# A helical minibinder against a bacterial immunity protein

A phenylalanine sits between two glutamates on a loop near the C-terminus of immunity protein 8, from a bacterial polymorphic toxin system. Nearby, tryptophan, tyrosine and isoleucine side chains extend its greasy surface, while the rest of the site mixes nonpolar patches with acidic residues.

Target sequence: MNAEIKRLHSPDIHDLELYQPEVPEKFGFLLQVMVGPEGVDGEESFDIEVCTPKWLEETYGMNEVVIGRHHLIVREYNYQKIADTIQDFLRECTGESWIEVAEKVSRLGKWEFEDYID

Starting binder, 91 residues: MKEKMLTKSEKKRLRRYFDKYLDDKKKEEGKNKLEKISNASLEEAKKLIEELKNEVKNESPKLYRYLSFISERLTEEEVERRIKFRKKLEQ

This is the structural model for those sequences.
Amino acid sequence: MNAEIKRLHSPDIHDLELYQPEVPEKFGFLLQVMVGPEGVDGEESFDIEVCTPKWLEETYGMNEVVIGRHHLIVREYNYQKIADTIQDFLRECTGESWIEVAEKVSRLGKWEFEDYID
Amino acid sequence: MKEKMLTKSEKKRLRRYFDKYLDDKKKEEGKNKLEKISNASLEEAKKLIEELKNEVKNESPKLYRYLSFISERLTEEEVERRIKFRKKLEQ
Repeated sequence: MNAEIKRLHSPDIHDLELYQPEVPEKFGFLLQVMVGPEGVDGEESFDIEVCTPKWLEETYGMNEVVIGRHHLIVREYNYQKIADTIQDFLRECTGESWIEVAEKVSRLGKWEFEDYID
Repeated sequence: MKEKMLTKSEKKRLRRYFDKYLDDKKKEEGKNKLEKISNASLEEAKKLIEELKNEVKNESPKLYRYLSFISERLTEEEVERRIKFRKKLEQ
């Protein structure tokens, strides 16, 4: 069983392909990577913060220690490069069940059902 | 088990937005409302989110949009989808 990107979505950005940040080196937004089994209908959300180093400096205080899971750190906004990077990561997310695949995908983005596994 | 109307990730992001965009009084009021919203029925949660949206409407477009996104996603179908997933894990 392989992972497939079903769609990319953001509550912050109306059109990800046309998005142009006001400050090219300082932005951060929620990206929801909708992923499901390859060739099968259905999708689940894996949440990523797409952000720049300058955004990280501004968002987190000088004395904060941040566990940096689920951040995709970029120097500039390039939709195709972001999409290709995510696709490359997902090519290695394989398993015998969807839960096994989803747990591997969760290394990249926060899985919407991660807290149900407890 | 009763499904929560806000996920841990949604609550975490909302707390960060409250800290960033709201004054001290409003941020604490907002934080107190998150657990109430999370534990409410579907209809009450949507009502509480709309009230919160109106309270922050002029404070932050980003916070307002995120609350709108959460409210629009909260449907009977979405709650049913979450319940079905939880039942699948019990097998």

That phenylalanine is the target's Phe113, which the starting binder approaches with helix 5. Binder helices 1 and 4 reach the neighboring strands and loops. All structures and binding outcomes here come from computation, and none has been measured. Each candidate mutates the working design, the best binder so far, and is compared with it.

## Arginine 13 to asparagine

Mutating arginine 13 to asparagine leaves predicted affinity about the same. On binder helix 1, Arg13 lies against target Leu30 and forms a salt bridge with Glu49. Asparagine stays against Leu30 but hydrogen-bonds to target Asp47 instead. The pose shifts, bringing binder Thr7 onto target Glu112 and Phe113 while Ser9 leaves target Lys110. Gains and losses appear to cancel, and the working design stands.

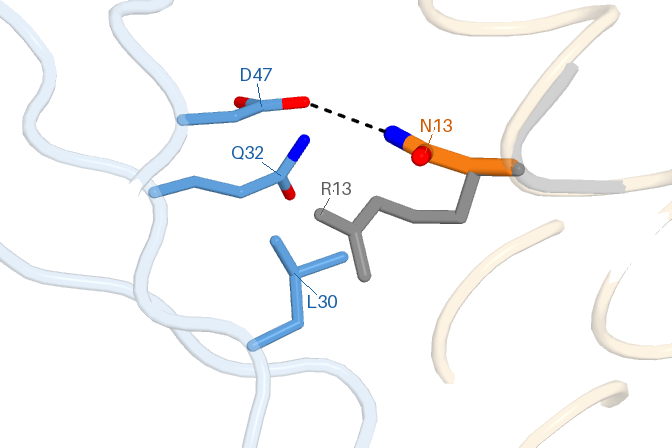
Arginine 13 (gray, old binder overlaid on the new pose) to asparagine (orange), with target Leu30, Gln32 and Asp47 in blue. Throughout, dashed lines are the polar contacts of just the one model drawn; the description keeps to bonds found in a majority of the models.

## Glutamate 3 to valine, serine 9 to leucine, aspartate 24 to glutamate

This candidate combines glutamate 3 to valine, serine 9 to leucine and aspartate 24 to glutamate, and the predicted call is sharply reduced binding. Beforehand, Glu3 in the binder's opening loop hydrogen-bonds to target Tyr116, Ser9 on helix 1 touches target Lys110, and Asp24 on helix 2 has no lasting partner. The variant finds no reliable placement and is dropped. This result alone cannot apportion blame.

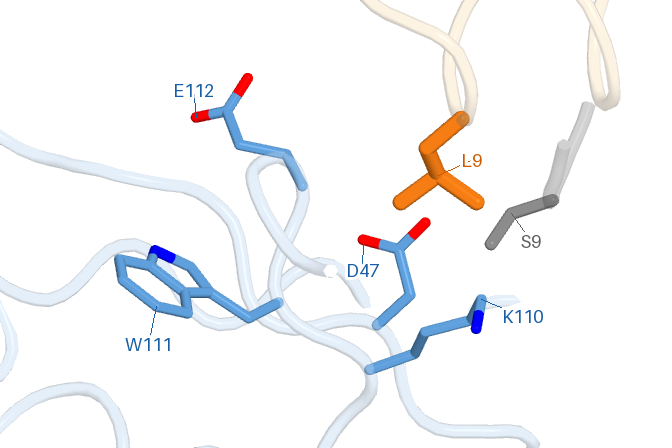
Serine 9 to leucine, with target Asp47, Lys110, Trp111 and Glu112.

## Serine 9 to leucine

The predicted outcome of serine 9 to leucine alone is a large loss of engagement. Again the complex cannot be modelled with confidence, so this mutation suffices to explain the preceding result. Plausibly, the starting arrangement has room for a small polar group beside target Lys110 but not for a bulkier hydrocarbon. Serine stays.

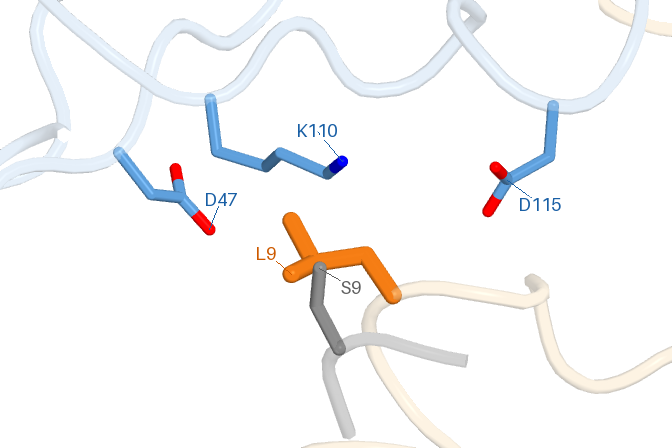
Serine 9 to leucine, with target Asp47, Lys110 and Asp115.

## Tyrosine 17 to phenylalanine

Think of tyrosine 17 to phenylalanine as a downgrade to predicted binding. Tyr17, on binder helix 1, only grazes target Asp12, and phenylalanine makes no persistent contact. Binder Arg13 gains a salt bridge to Asp12, while Lys62 loses its hydrogen bond to the backbone of target Gly28. The tyrosine hydroxyl may suit the nearby carboxylate better than a bare ring does, though so faint a contact is thin evidence. Tyrosine is retained.

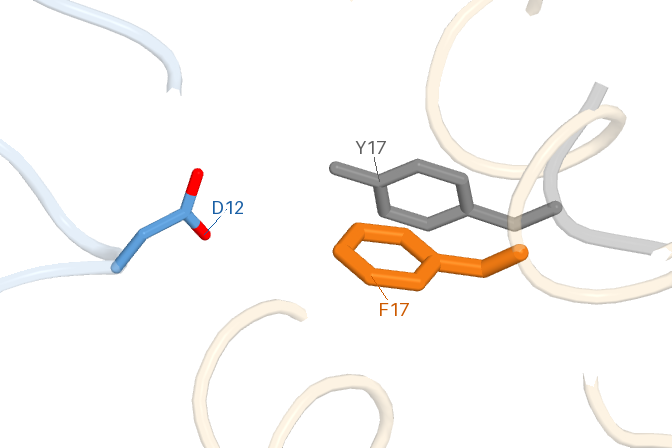
Tyrosine 17 to phenylalanine, with target Asp12.

## Serine 9 to leucine, phenylalanine 85 to isoleucine, arginine 86 to valine

It seems that serine 9 to leucine, phenylalanine 85 to isoleucine and arginine 86 to valine are together favorable to predicted binding. On binder helix 5, Phe85 rests against target Trp111, Phe113 and Tyr116, whereas Ile85 meets Glu44 and Phe113. Arg86 touches only Tyr116, while Val86 reaches Phe113 as well. On helix 1, position 9 moves from target Lys110 to Glu112.

The binder settles into a different pose. Its Lys8 gains hydrogen bonds with the backbone of target Asp115 and with Tyr116. Meanwhile its Glu3 lets go of Tyr116, and Arg13 and Arg16 lose their salt bridges to target Glu49.

Compact branched side chains may let helix 5 fit around Phe113 in a way that also accommodates Leu9, a residue disfavored on its own. No single mutation can claim the gain, and all three enter the working design.

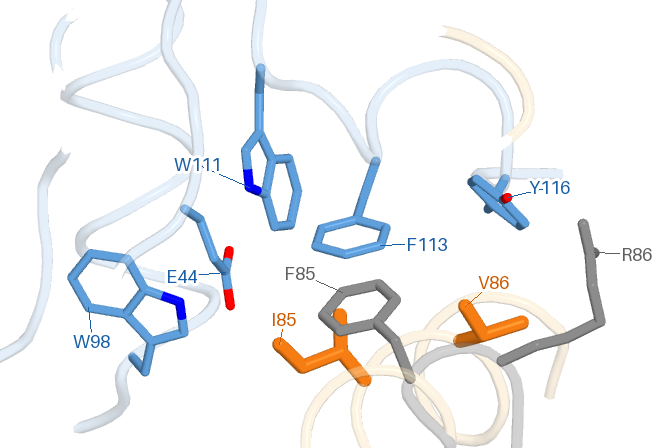
Phenylalanine 85 to isoleucine and arginine 86 to valine, with target Glu44, Trp98, Trp111, Phe113 and Tyr116.

## Arginine 73 to glutamine

Arginine 73 to glutamine versus the working design gives a large predicted advantage to the working design. Arg73, on binder helix 4, lies along target Met34, hydrogen-bonds to the backbone of Glu43, and pairs with the carboxylates of Glu43 and Glu112. These apparently outweigh its closeness to the target's positive Arg7. Glutamine yields no dependable pose, probably because it offers neither arginine's charge nor as much surface for Met34.

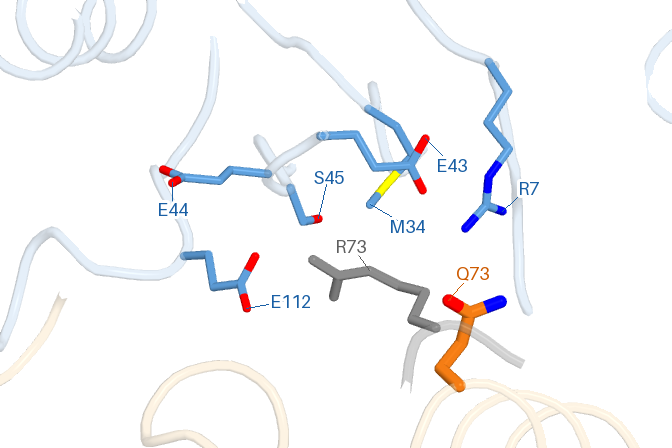
Arginine 73 to glutamine, with target Arg7, Met34, Glu43, Glu44, Ser45 and Glu112.

## Valine 86 to proline

For valine 86 to proline, the prediction is a large loss of affinity. Binder Val86 nestles against target Phe113 and Tyr116, but with proline the docking becomes uncertain. Proline is also nonpolar, yet it lacks the backbone NH that a helix needs for hydrogen bonding. It may distort helix 5 just where it meets the aromatic rings. Valine remains.

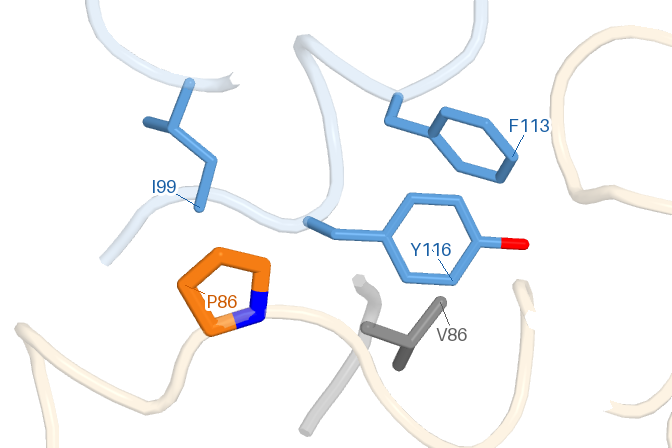
Valine 86 to proline, overlaid on the earlier pose, with target Ile99, Phe113 and Tyr116.

## Leucine 9 to serine, glutamate 72 to proline, arginine 73 to lysine

With leucine 9 to serine, glutamate 72 to proline and arginine 73 to lysine, the predicted call is greatly reduced binding. In the working design, Leu9 touches target Glu112, Glu72 forms a salt bridge with target Arg7, and Arg73 spans target Glu43 and Glu112. No convincing complex emerges for the variant, which is set aside.

Serine gives up nonpolar surface, proline removes a charge and may bend helix 4, and lysine keeps its charge but lacks arginine's broad hydrogen-bonding tip. Any of these could be responsible.

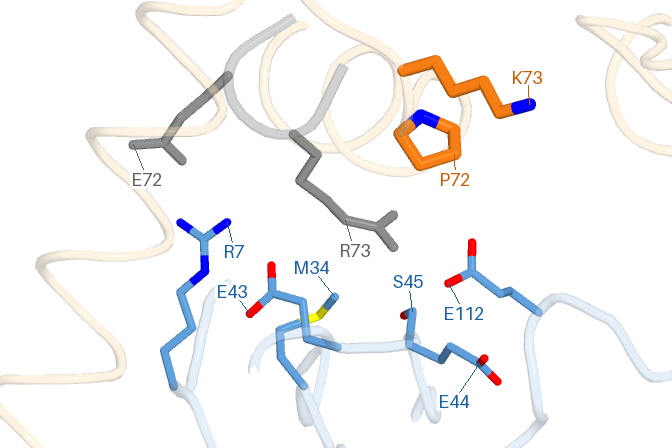
Arginine 73 to lysine and glutamate 72 to proline, overlaid on the earlier pose, with target Arg7, Met34, Glu43, Glu44, Ser45 and Glu112.

## Phenylalanine 69 to lysine

The modelled outcome of phenylalanine 69 to lysine is a severe loss of engagement. Phe69 projects from binder helix 4 onto target strand residues Arg7, His9, Gln32 and Met34. A flat ring can cover such a mixed surface without adding charge. Lysine leaves the binder with no trustworthy placement, perhaps because it gives up that coverage and brings a positive charge toward Arg7. The ring stays.

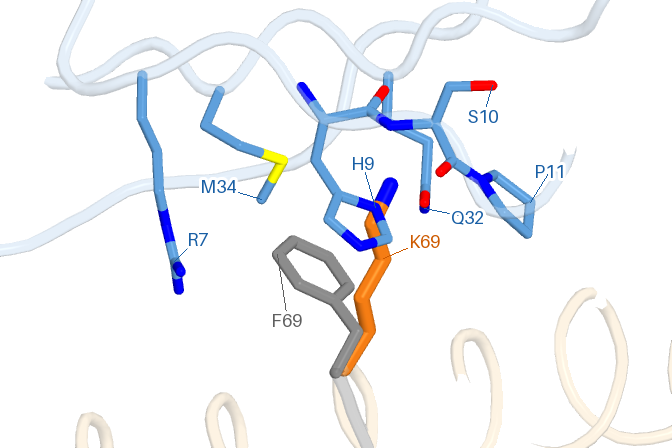
Phenylalanine 69 to lysine, overlaid on the earlier pose, with target Arg7, His9, Ser10, Pro11, Gln32 and Met34.

## Arginine 82 to methionine

Think of arginine 82 to methionine as a major downgrade to predicted binding. Arg82, on binder helix 5, leans on target Phe113, and the methionine variant has no well-defined pose. Methionine ought to suit an aromatic neighbor, so this contact does not readily explain the result. Arginine may supply a cation–π interaction or useful charge near an acidic surface, and it is kept.

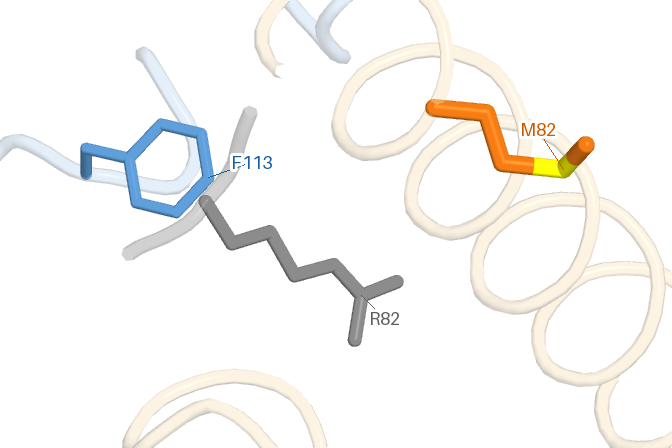
Arginine 82 to methionine, overlaid on the earlier pose, with target Phe113.

## Lysine 62 to serine

Lysine 62 to serine appears favorable to predicted binding. Lys62, on binder helix 4, lies against target Pro11 and Asp12 and forms a salt bridge with the latter. Serine simply hydrogen-bonds to Asp12. Binder Tyr17 now contacts both target residues and makes its own hydrogen bond to Asp12, although Ile85 loses touch with target Glu44.

The shorter side chain probably makes room for the tyrosine, suggesting that a salt bridge can be worth less than the space it occupies. Ser62 joins the working design.

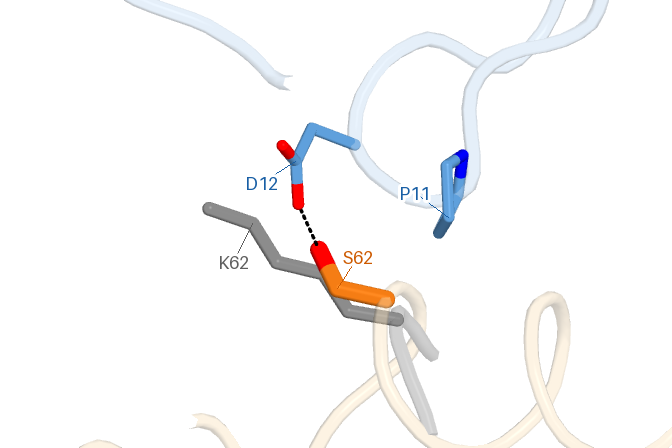
Lysine 62 to serine, with target Pro11 and Asp12.

## Arginine 81 to tyrosine

Arginine 81 to tyrosine versus the working design is roughly a tie in predicted binding. From binder helix 5, Arg81 hydrogen-bonds to the backbone of target Glu43 and forms a salt bridge with Glu44. Tyrosine hydrogen-bonds to Glu44 and sets its ring against Glu44 and Phe113. Elsewhere, losses include the salt bridge from binder Glu72 to target Arg7. Added aromatic contact may offset the lost charge pairing, and Arg81 stays.

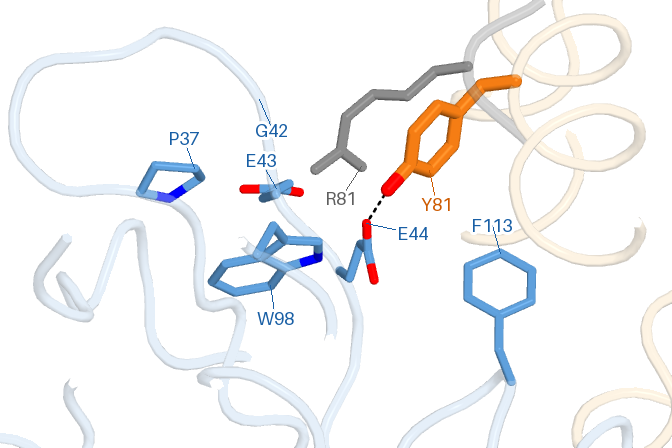
Arginine 81 to tyrosine, with target Pro37, Gly42, Glu43, Glu44, Trp98 and Phe113.

## Arginine 13 to glutamine

For arginine 13 to glutamine, the prediction is a gain of affinity. In the current pose, binder Arg13 touches target Leu30 and pairs with Asp47. Glutamine holds Asp47 through a hydrogen bond instead. Binder Arg16 recovers its salt bridge to target Glu49, and binder Tyr66 comes to rest on Leu30.

A smaller, neutral donor may let these neighbors engage. Asparagine also reached Asp47 but brought no predicted gain. Since it was tried in the starting design, either length or context could explain the difference. Gln13 is carried forward.

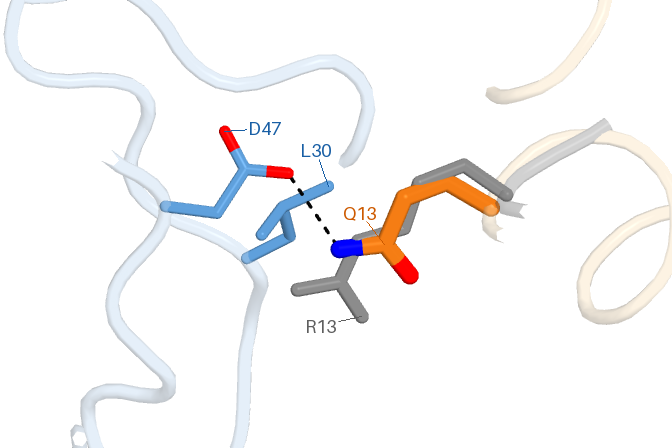
Arginine 13 to glutamine, with target Leu30 and Asp47.

## Glutamate 3 to aspartate

Glutamate 3 to aspartate does essentially nothing to predicted binding. This binder loop position has had no stable target partner since helix 5 was remodelled, and aspartate finds none either. Shortening a side chain away from the interface while keeping its charge would be expected to matter little. Glu3 remains.

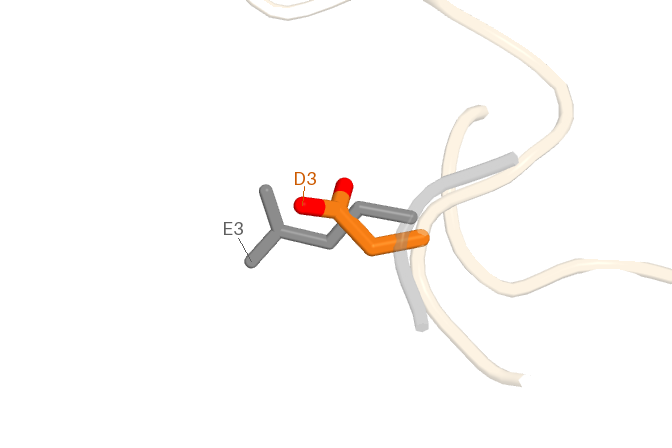
Glutamate 3 to aspartate, with no target residue near enough to draw.

## Arginine 16 to phenylalanine, tyrosine 21 to aspartate, arginine 73 to phenylalanine

The predicted outcome of arginine 16 to phenylalanine, tyrosine 21 to aspartate and arginine 73 to phenylalanine is a loss of engagement. On binder helix 1, Phe16 forfeits the salt bridge to target Glu49, and Asp21 loses tyrosine's marginal contact with target Asp12. On helix 4, Phe73 touches target Met34 and Glu43 but cannot reproduce arginine's salt bridges to Glu43 and Glu112. Binder Lys8 gains a salt bridge to target Asp118 while losing its backbone hydrogen bond to Tyr116.

Lost charge pairing is a likely cause, though the mutations cannot be separated. A pose survives, so charge at position 73 is not always needed for docking, and the ring's contact with Met34 may partly compensate. None of the three is adopted.

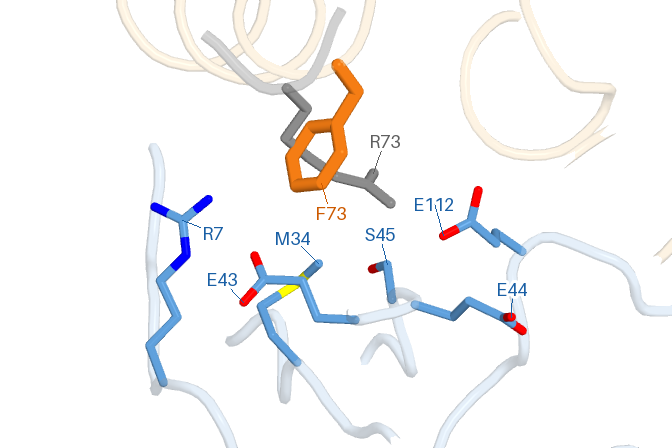
Arginine 73 to phenylalanine, with target Arg7, Met34, Glu43, Glu44, Ser45 and Glu112.

## Proline 61 to alanine

Think of proline 61 to alanine as a neutral mutation for predicted binding. Both residues, on binder helix 4, merely brush target Pro11. The position seems too peripheral for the exchange to matter, and the working design keeps proline.

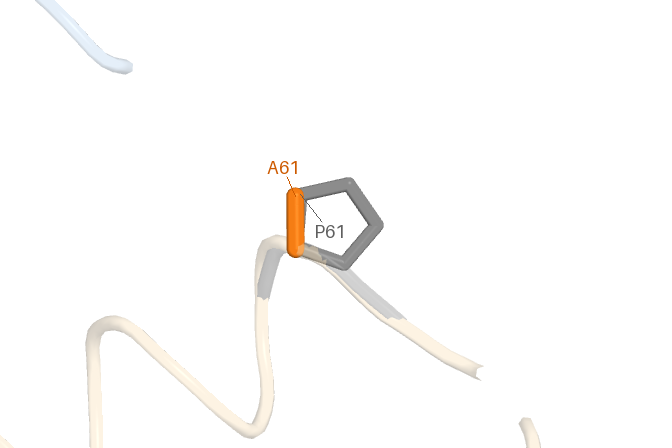
Proline 61 to alanine, with no target residue in drawing range.

## What the target asks of a binder

The best design overall is the glutamine 13 candidate, which carries Leu9, Gln13, Ser62, Ile85 and Val86. Its interface is modelled with confidence, and its predicted binding is far better than that of the starting design.

Final sequence: MKEKMLTKLEKKQLRRYFDKYLDDKKKEEGKNKLEKISNASLEEAKKLIEELKNEVKNESPSLYRYLSFISERLTEEEVERRIKIVKKLEQ

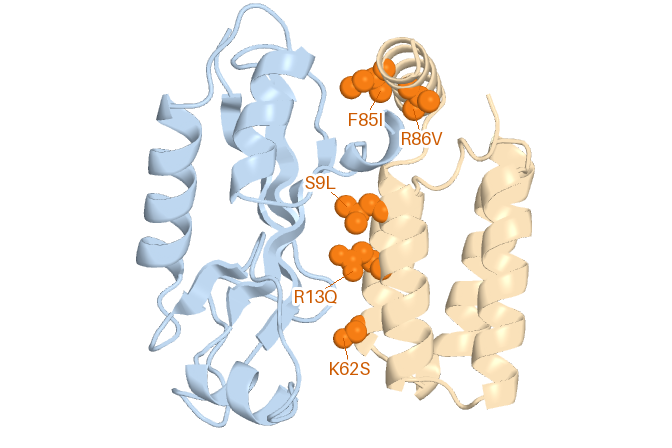
The final complex, with the target in pale blue, the binder in pale orange and side chains that differ from the start as orange spheres.

Around target Phe113, the predictions favor an unbroken helix 5 bearing Arg82 and the compact nonpolar Ile85 and Val86. Together with binder Leu89, these cover the patch formed by target Ile99, Trp111, Phe113, Tyr116 and Ile117. Leucine at binder position 9 is favored only in company with the mutations at 85 and 86.

On helix 4, they favor an aromatic ring at 69 over the target's strands and arginine at 73 between target Glu43 and Glu112. Neutral hydrogen-bond donors suit the target's aspartates, with Ser62 and Tyr17 at Asp12 and Gln13 at Asp47, while binder Arg16 pairs with target Glu49. Binder positions 3, 61 and 81 tolerate the replacements tried.

The predictions argue against proline within the contact stretch of a helix, lysine at 69, glutamine at 73, methionine at 82 and removing the hydroxyl at 17. They also caution against meeting every target carboxylate with a long positive side chain, since at 13 and 62 a shorter neutral one is predicted to serve better.